# Mutating an antibody Fv against a sigma-70 region 4 domain

A helical tryptophan, with a methionine one turn along, marks this site on a Sphingomonas protein containing an RNA polymerase sigma factor 70 region 4 type 2 domain. All structures and effects here are computed predictions, judged at the interface rather than measured.

Target: MDSVMNRDDIAARYRAAFQALPARTRTVFWLHCMLGRKISVVAQELTIPTVEVEDHLAAALVAIGSALDAQAVDAPVGE

Starting Fv: VH: QVQLQESGPGLVKPSETLSLTCTVSGSSISSYNFHWVRQPPGKGLEGLGVIFFIDIEKYNSALMSRVTISKDNSKSQVSLKMSSLTAADTAVYYCARTYKYRGMDVWGQGTTVTVSS VL: DIQMTQSPSSLSASLGDRVTISCSASQGIKDILNWYQQKPDGTVKLLIYYASSLASGVPSRFSGSGSGTDYTLTISSLQPEDIATYYCQQYYSEEFTFGGGTKLEIK

Computed backbone of the complex, before any changes:
């Protein structure tokens, strides 16, 4: 019998997925998705190319999306 | 239409713990960040902290030892607890949400809390 | 911490006037600055985000400008309903600091 995941379990999976990101990926995701810095600003702040920022964001969305593969939750906040 | 409504006691005693609840209607809370902001009488707005949609909290550094923000997704509620109250904590308390980098786009009406000995 | 200084703290202006309110940050905030309006009844709403982006439903007489540390809110033609206190807020750091506010009255 498959159990129904409640919303508190979903929030805990968000937190775990975020904490499990590689350090640079986590920082990029935090600065862009949580603090709202534009990709170009994040690139300048971290002294990396904008394509690398975009790669980190894509990796973060995949990792967080995979952890949230339950029917009740859409992809995390982002572009 | 999304609405935020603060609720809690209007009068509390010094040294006690304030408990406020922000109830969200018209939207789930799972994709949004929620802030608590207060305004003492005759003064400006002061942020108390935020709970992000990924269930991580950040607090105003001057208050972080006394403030806890939590949420209950099943009830669409965001809560504030503040311990060790003094008269300086008398204020109107607001909850507000943010979505991405768009600022606090929805605010509650505010609830007045008086700390009186 | 990033400190936000608003000026003036209060002002009176006539209907139809162009009004400007200034906000200065203690360090660069990369345009990550919001403006809010608080009506006399305590109701707060977002006017401007990201320094110059107009929030949904906000009249076009409101605009934001600036960069680096110095930002401005402009009301091109003051209306009676613009009686309010205006706050800037930086969203660059996790303190999300508000300015001290500018109280606007109509004379």
């Amino acid at each position: 019998m498959d159990s129904v995941m409640n919303r508190d379990d979903i929030a805990a999976r968000y937190r775990a997925a975020f904490q499990a990101l590689p350090a640079r990926t986590r920082t990029v995701f935090w600065l862009h998705c949580m603090l709202g810095r534009k990709i170009s600003v994040v690139a300048q702040e971290l002294t990396i190319p904008t394509v690398e920022v975009e790669d980190h964001l894509a990796a973060a969305l995949v990792a967080i999306g995979s952890a949230l593969d339950a029917q009740a939750v859409d992809a995390p906040v982002g572009e | 239409q999304v609405q935020l409504q603060e609720s809690g006691p209007g009068l509390v005693k010094p040294s006690e713990t304030l408990s406020l609840t922000c109830t969200v209607s018209g939207s789930s809370i799972s994709s949004y960040n929620f802030h608590w902001v207060r305004q003492p009488p005759g003064k400006g707005l002061e942020g108390l902290g935020v709970i992000f949609f990924i269930d991580i909290e950040k607090y105003n550094s001057a208050l972080m030892s006394r403030v806890t923000i939590s949420k209950d997704n099943s009830k669409s509620q965001v809560s504030l607890k503040m311990s060790s109250l003094t008269a300086a904590d008398t204020a109107v308390y607001y909850c507000a949400r943010t979505y991405k980098y768009r600022g606090m786009d929805v605010w509650g009406q505010g609830t007045t809390v008086t700390v009186s000995s | 911490d990033i400190q936000m200084t608003q000026s003036p703290s209060s002002l009176s202006a006539s209907l139809g006037d162009r009004v400007t309110i200034s906000c200065s940050a203690s360090q660069g905030i990369k345009d990550i600055l919001n403006w809010y309006q608080q009506k006399p009844d305590g109701t707060v709403k977002l006017l401007i985000y990201y320094a110059s982006s107009l929030a949904s439903g906000v009249p076009s007489r409101f605009s934001g400008s600036g960069s680096g540390t110095d930002y401005t809110l402009t009301i091109s033609s003051l209306q009676p309903e613009d009686i309010a206190t205006y706050y800037c807020q930086q969203y660059y750091s996790e303190e999300f600091t508000f300015g001290g506010g500018t109280k606007l009255e109509i004379k």

Numbering is sequential along each chain. Antibody residues carry HC (heavy chain) or LC (light chain), and unprefixed residues belong to the target. The parent is the best design so far.

Initially, CDR-H2 covers the hydrophobic patch of Y14, F18, W30 and M34, while the LC meets the L35–K38 loop and E45.

## HC I54→V

HC I54, in CDR-H2, packs against F18, W30 and M34. The variant ranks better and becomes the parent.

Valine keeps F18 and M34 but leaves W30, and the pose shifts. HC F53 reaches F29 and HC K100 reaches C33, while HC D55 loses its backbone hydrogen bond to R15. Trimming a methyl group may let the loop settle more comfortably.

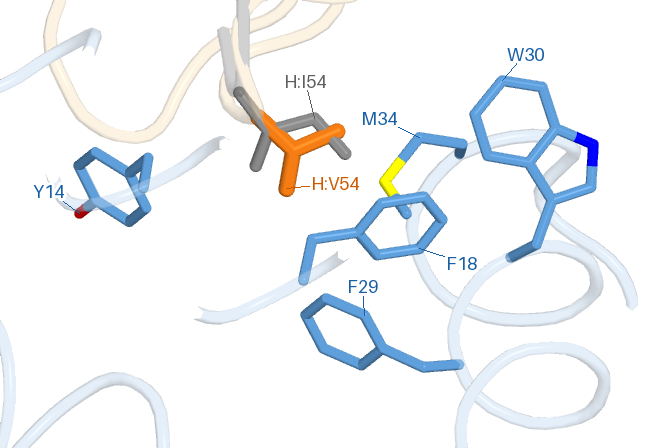
HC I54→V near F18, W30 and M34, with the old side chain gray, the new one orange and target residues blue. Here and below, any dashes link polar atoms that lie close in one sampled model; the description keeps to bonds found in a majority of the models.

## HC F52→L and HC D55→L

In CDR-H2, HC F52 rests on W30 and M34, and HC D55 touches A11 and forms a salt bridge with R15. Together these mutations rank far worse.

No reliable pose emerges. Losing either the aromatic ring or the charge pair could be responsible.

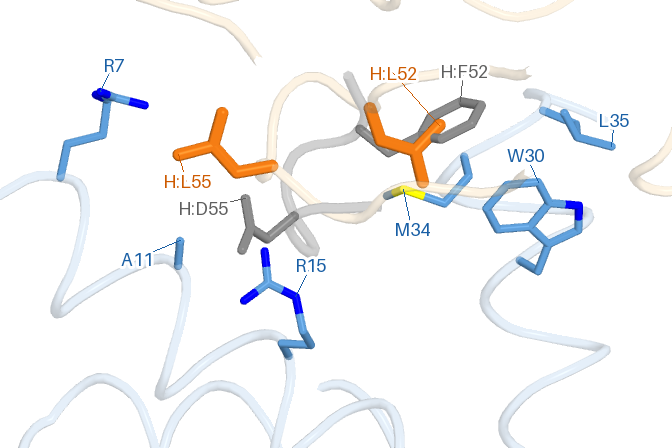
HC F52→L and HC D55→L with A11, R15, W30 and M34.

## HC V54→L

HC V54 sits against F18 and M34. With leucine there, the design ranks far worse.

The prediction cannot place the antibody with confidence. Isoleucine is the same size and was accommodated, so shape is the likelier issue: valine and isoleucine branch at the beta carbon, leucine farther out.

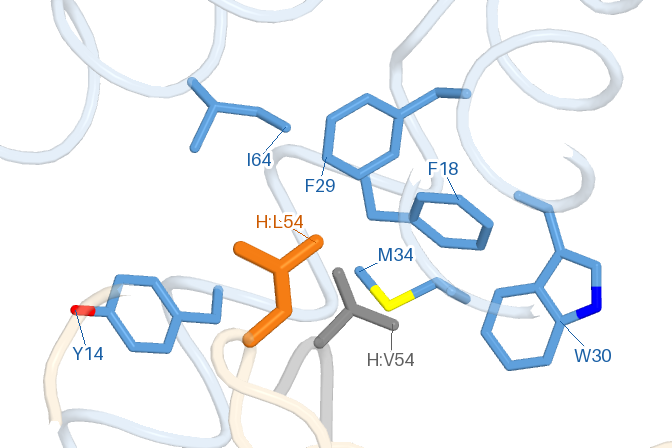
HC V54→L among F18, W30 and M34.

## LC I32→V

LC I32, in CDR-L1, leans on R37. This variant ranks far better and takes over as parent.

Valine packs on G36 instead. LC Y91 gains packing and a backbone-to-backbone hydrogen bond with that glycine, and LC K30 regains a contact with V41. The shorter side chain probably lets the LC approach the loop closely enough to pair backbones.

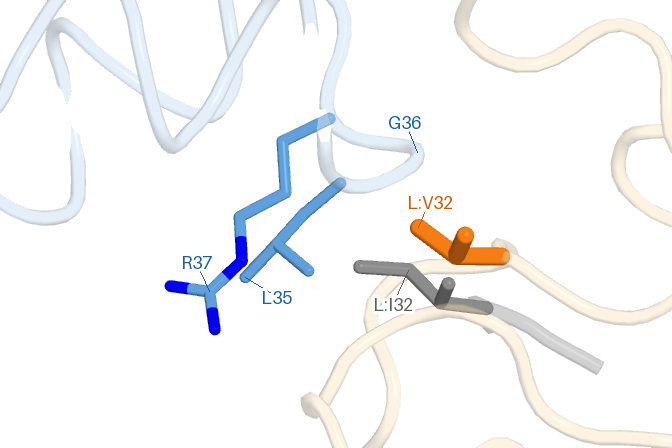
LC I32→V beside L35, G36 and R37.

## LC S53→N

LC S53, in CDR-L2, has no consistent target contact. Asparagine ranks worse.

It makes no steady contact either. Elsewhere, HC D72 is no longer close to the like-charged D8, which should if anything help, so the contacts don't explain the result.

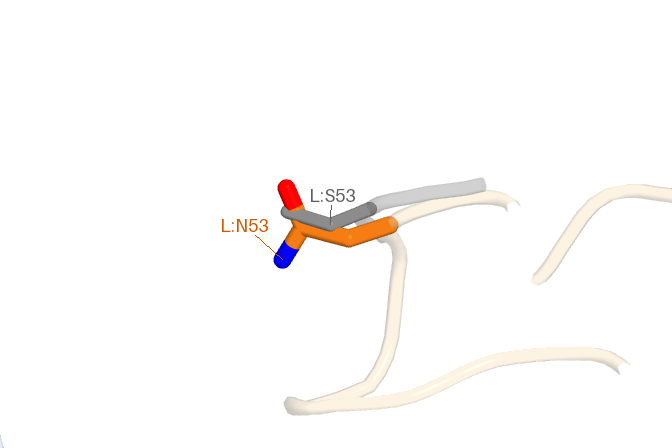
LC S53→N, with no target residue close enough to draw.

## HC F53→L

HC F53, in CDR-H2, spans Y14, F29 and M34. The mutation ranks worse than the parent.

Leucine holds only M34. HC N33 gains a hydrogen bond to the C33 backbone, apparently too little to offset the lost aromatic packing.

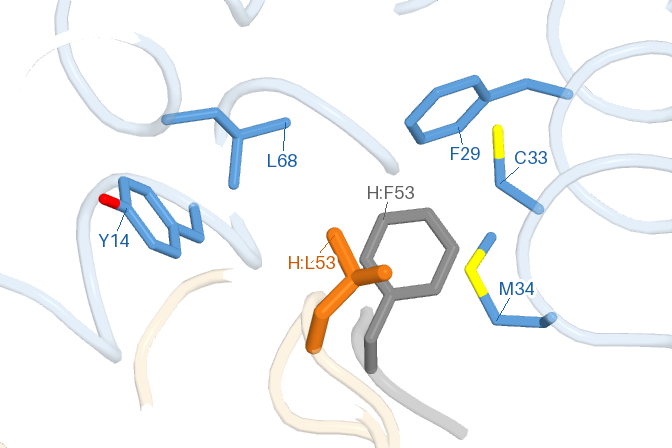
HC F53→L near Y14, F29 and M34.

## HC N33→D, HC Y99→W and LC E94→M

HC N33 (CDR-H1) grazes C33 and M34, and HC Y99 (CDR-H3) packs on P76. LC E94 (CDR-L3) hydrogen-bonds to W30 and lies against it and L35. The combination ranks far worse.

There is no dependable pose to inspect. A charge beside hydrophobic M34 or a bulkier CDR-H3 ring might hurt, but no mutation is isolated.

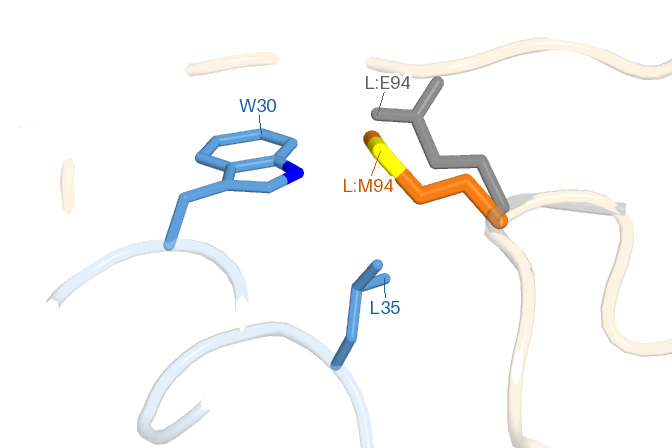
LC E94→M with W30 and L35, the variant laid onto the parent's pose.

## HC F53→N, HC R102→I and LC Y91→Q

HC F53 covers Y14, F29 and M34, and HC R102 (CDR-H3) brushes E79. LC Y91 (CDR-L3) packs on L35 and G36 and pairs with the G36 backbone. This variant ranks far worse.

HC N53 keeps Y14 and M34 but loses F29, and HC I102 finds no steady partner. LC Q91 only skims L35, and LC V32 leaves G36. The loosened hold on the loop is a plausible cause, as is an amide in the hydrophobic patch.

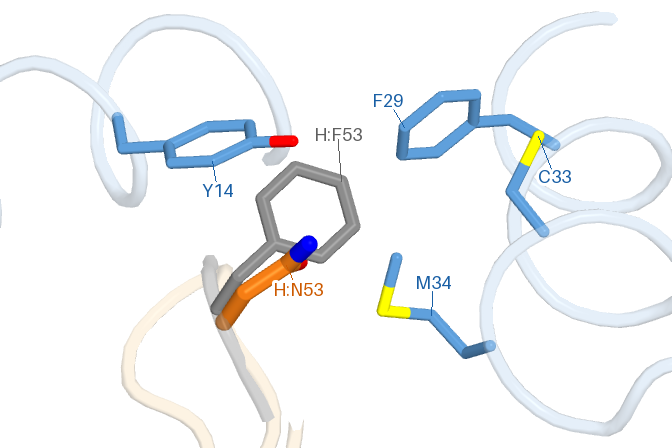
HC F53→N near Y14, F29 and M34.

## HC S28→E, HC F52→I and LC Y50→D

HC S28 (CDR-H1) hardly reaches D74, and HC F52 lies on W30 and M34. LC Y50 (CDR-L2) packs on K38 and hydrogen-bonds to its backbone. The result ranks far worse.

The pose is uncertain. As with leucine, an aliphatic residue replaces the ring at HC 52, though losing the tyrosine or putting an acid near D74 could also matter.

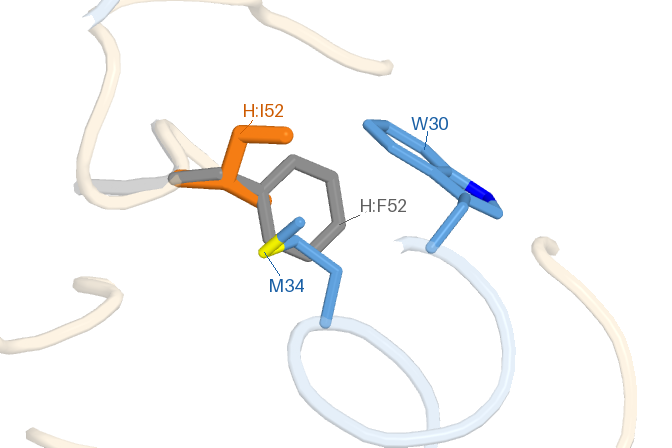
HC F52→I with W30 and M34, the variant laid onto the parent's pose.

## HC I56→F, HC Y99→R and LC Y91→I

HC I56 (CDR-H2) contacts F18 and W30, HC Y99 touches P76, and LC Y91 holds L35 and G36. Changing all three ranks far worse.

No trustworthy pose is found. Phenylalanine may crowd the target's aromatics, but the blame can't be apportioned.

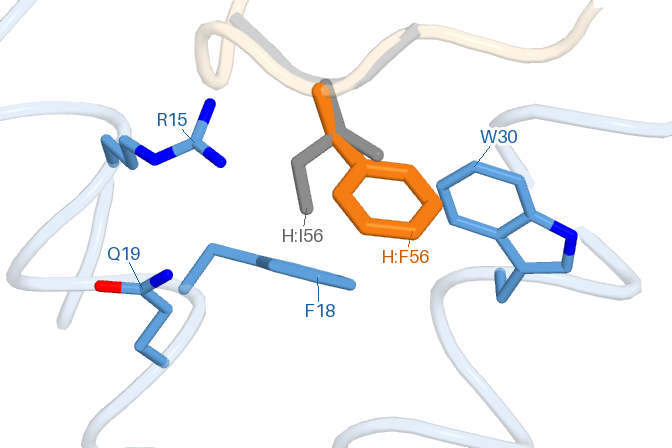
HC I56→F near R15, F18 and W30.

## HC S30→N, HC F53→L and LC S52→D

HC S30 (CDR-H1) just reaches Y14, HC F53 packs on Y14, F29 and M34, and LC S52 (CDR-L2) has no steady contact. The variant ranks better, and all three mutations carry forward.

HC N30 now packs on Y14, HC L53 touches M34 and L68, and HC N33 again bonds to the C33 backbone. LC D52 remains out of contact. Since HC F53→L alone ranks worse on the same parent, its companions make the difference. Asparagine may cover Y14 where leucine leaves it, though the aspartate's contribution can't be excluded.

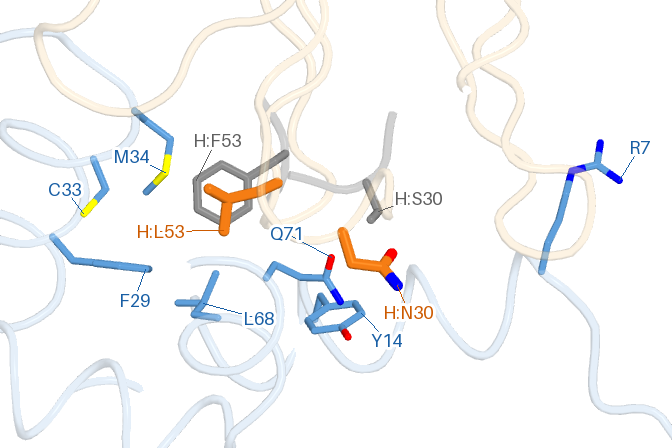
HC S30→N and HC F53→L with Y14, F29, M34 and L68.

## HC S31→R and LC Y91→P

HC S31 (CDR-H1) hydrogen-bonds to the A67 backbone. LC Y91 packs on L35 and G36 and bonds to the backbones of M34 and G36. This pair ranks far worse.

The pose moves, leaving HC R31 with a glancing contact to Y14 and LC P91 with one to L35. HC N30 loses Y14, and HC N33 loses C33. Proline constrains the backbone and may disrupt the G36 pairing, while arginine may be too long for serine's place.

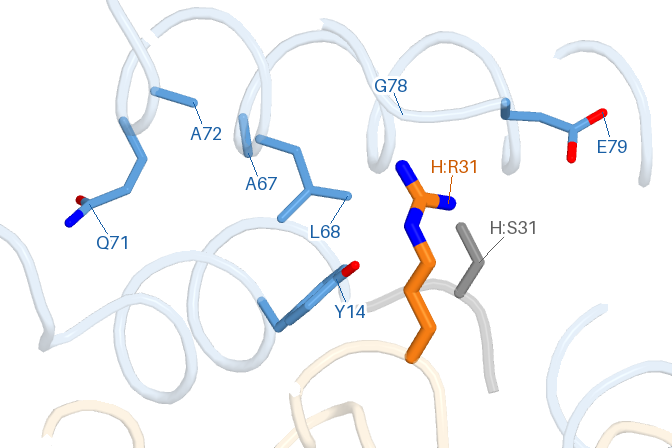
HC S31→R near Y14, A67 and L68.

## LC Y50→Q

In this parent, LC Y50 packs against K38. Glutamine ranks worse.

It keeps K38 and adds a hydrogen bond to the G36 backbone, but LC V32 loses R37. A flat ring probably supports the lysine's long side chain better than a flexible amide does.

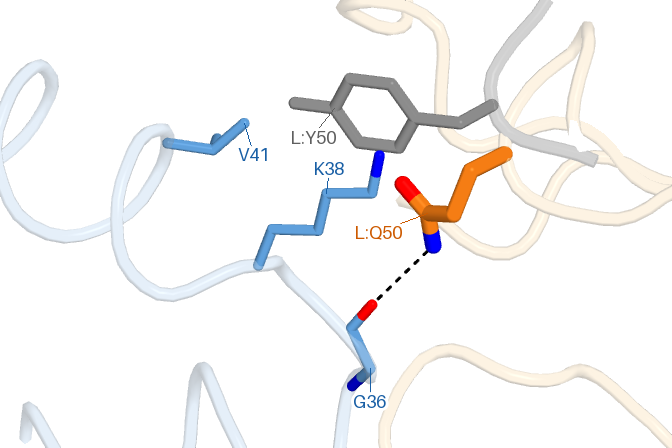
LC Y50→Q with G36, K38 and V41.

## HC N33→W and LC Y92→V

HC N33 bonds to the C33 backbone and packs on M34. LC Y92 (CDR-L3) packs on R37 and E45, with a backbone hydrogen bond to R37 and another hydrogen bond to E45. The variant ranks far worse.

Its pose cannot be trusted. Tryptophan may not fit, and valine lacks tyrosine's reach and hydroxyl; either could suffice.

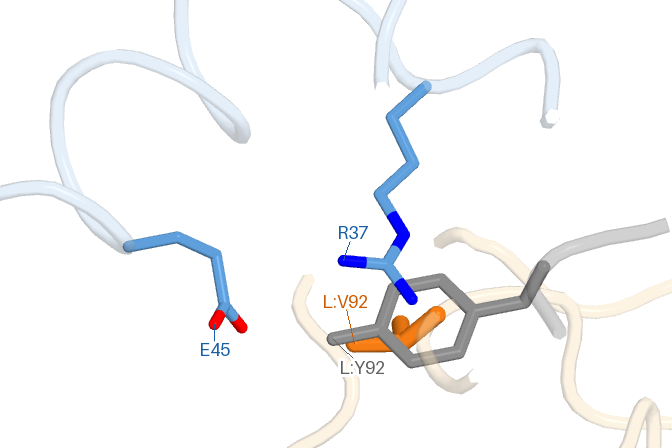
LC Y92→V beside R37 and E45.

## LC Y91→D and LC E94→D

LC Y91 packs on L35 and G36 and bonds to the M34 and G36 backbones. LC E94 hydrogen-bonds to W30 and packs on it and L35. The double mutation ranks better and is kept.

LC D91 retains only the G36 backbone pairing, and LC D94 merely grazes L35. These thinner contacts don't explain the gain. Still, the pairing survives here and is lost in the glutamine and proline variants, suggesting it matters more than the ring.

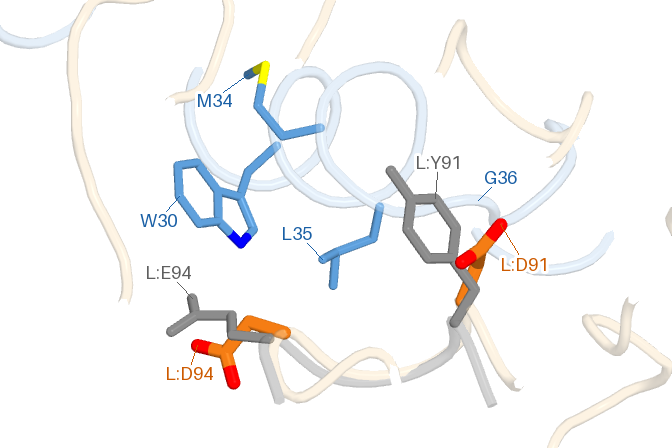
LC Y91→D and LC E94→D with W30, M34, L35 and G36.

## The resulting design

That last variant is the overall best. It ranks far better than the start and has a confidently predicted interface. It carries HC S30→N, HC F53→L, HC I54→V, LC I32→V, LC S52→D, LC Y91→D and LC E94→D.

Final Fv: VH: QVQLQESGPGLVKPSETLSLTCTVSGSSINSYNFHWVRQPPGKGLEGLGVIFLVDIEKYNSALMSRVTISKDNSKSQVSLKMSSLTAADTAVYYCARTYKYRGMDVWGQGTTVTVSS VL: DIQMTQSPSSLSASLGDRVTISCSASQGIKDVLNWYQQKPDGTVKLLIYYADSLASGVPSRFSGSGSGTDYTLTISSLQPEDIATYYCQQDYSDEFTFGGGTKLEIK

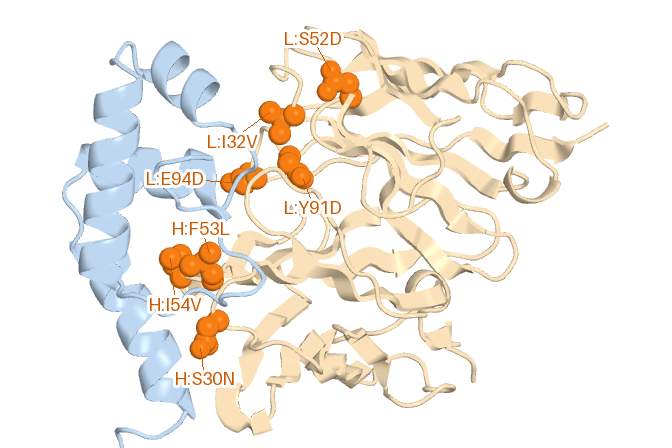
The final complex, target pale blue and antibody pale orange, with side chains that differ from the start as orange spheres.

## What this target wants

On the F18, W30 and M34 patch, the predictions favor hydrophobic side chains of the proper shape, most clearly a small beta-branched valine at HC 54. The best design also keeps aromatic HC F52, aliphatic HC I56 and acidic HC D55 opposite R15, though none is tested alone. Leucine at HC 53 is favored only in company, with HC N30 covering Y14. Small polar HC S31 and HC N33 bond to the target's backbone.

Along the L35–K38 loop, the predictions favor a close approach: valine at LC 32, an LC 91 backbone paired with G36, and tyrosine at LC 50 against K38. LC Y92 stays on R37 and E45, and LC K30 pairs with E45.

Avoid leucine at HC 54, glutamine at LC 50 and asparagine at LC 53, each of which ranks worse by itself. Bulky residues at HC 31, HC 33 or HC 56, aliphatic ones at HC 52 and proline at LC 91 are also suspect, although that evidence comes only from combined mutations.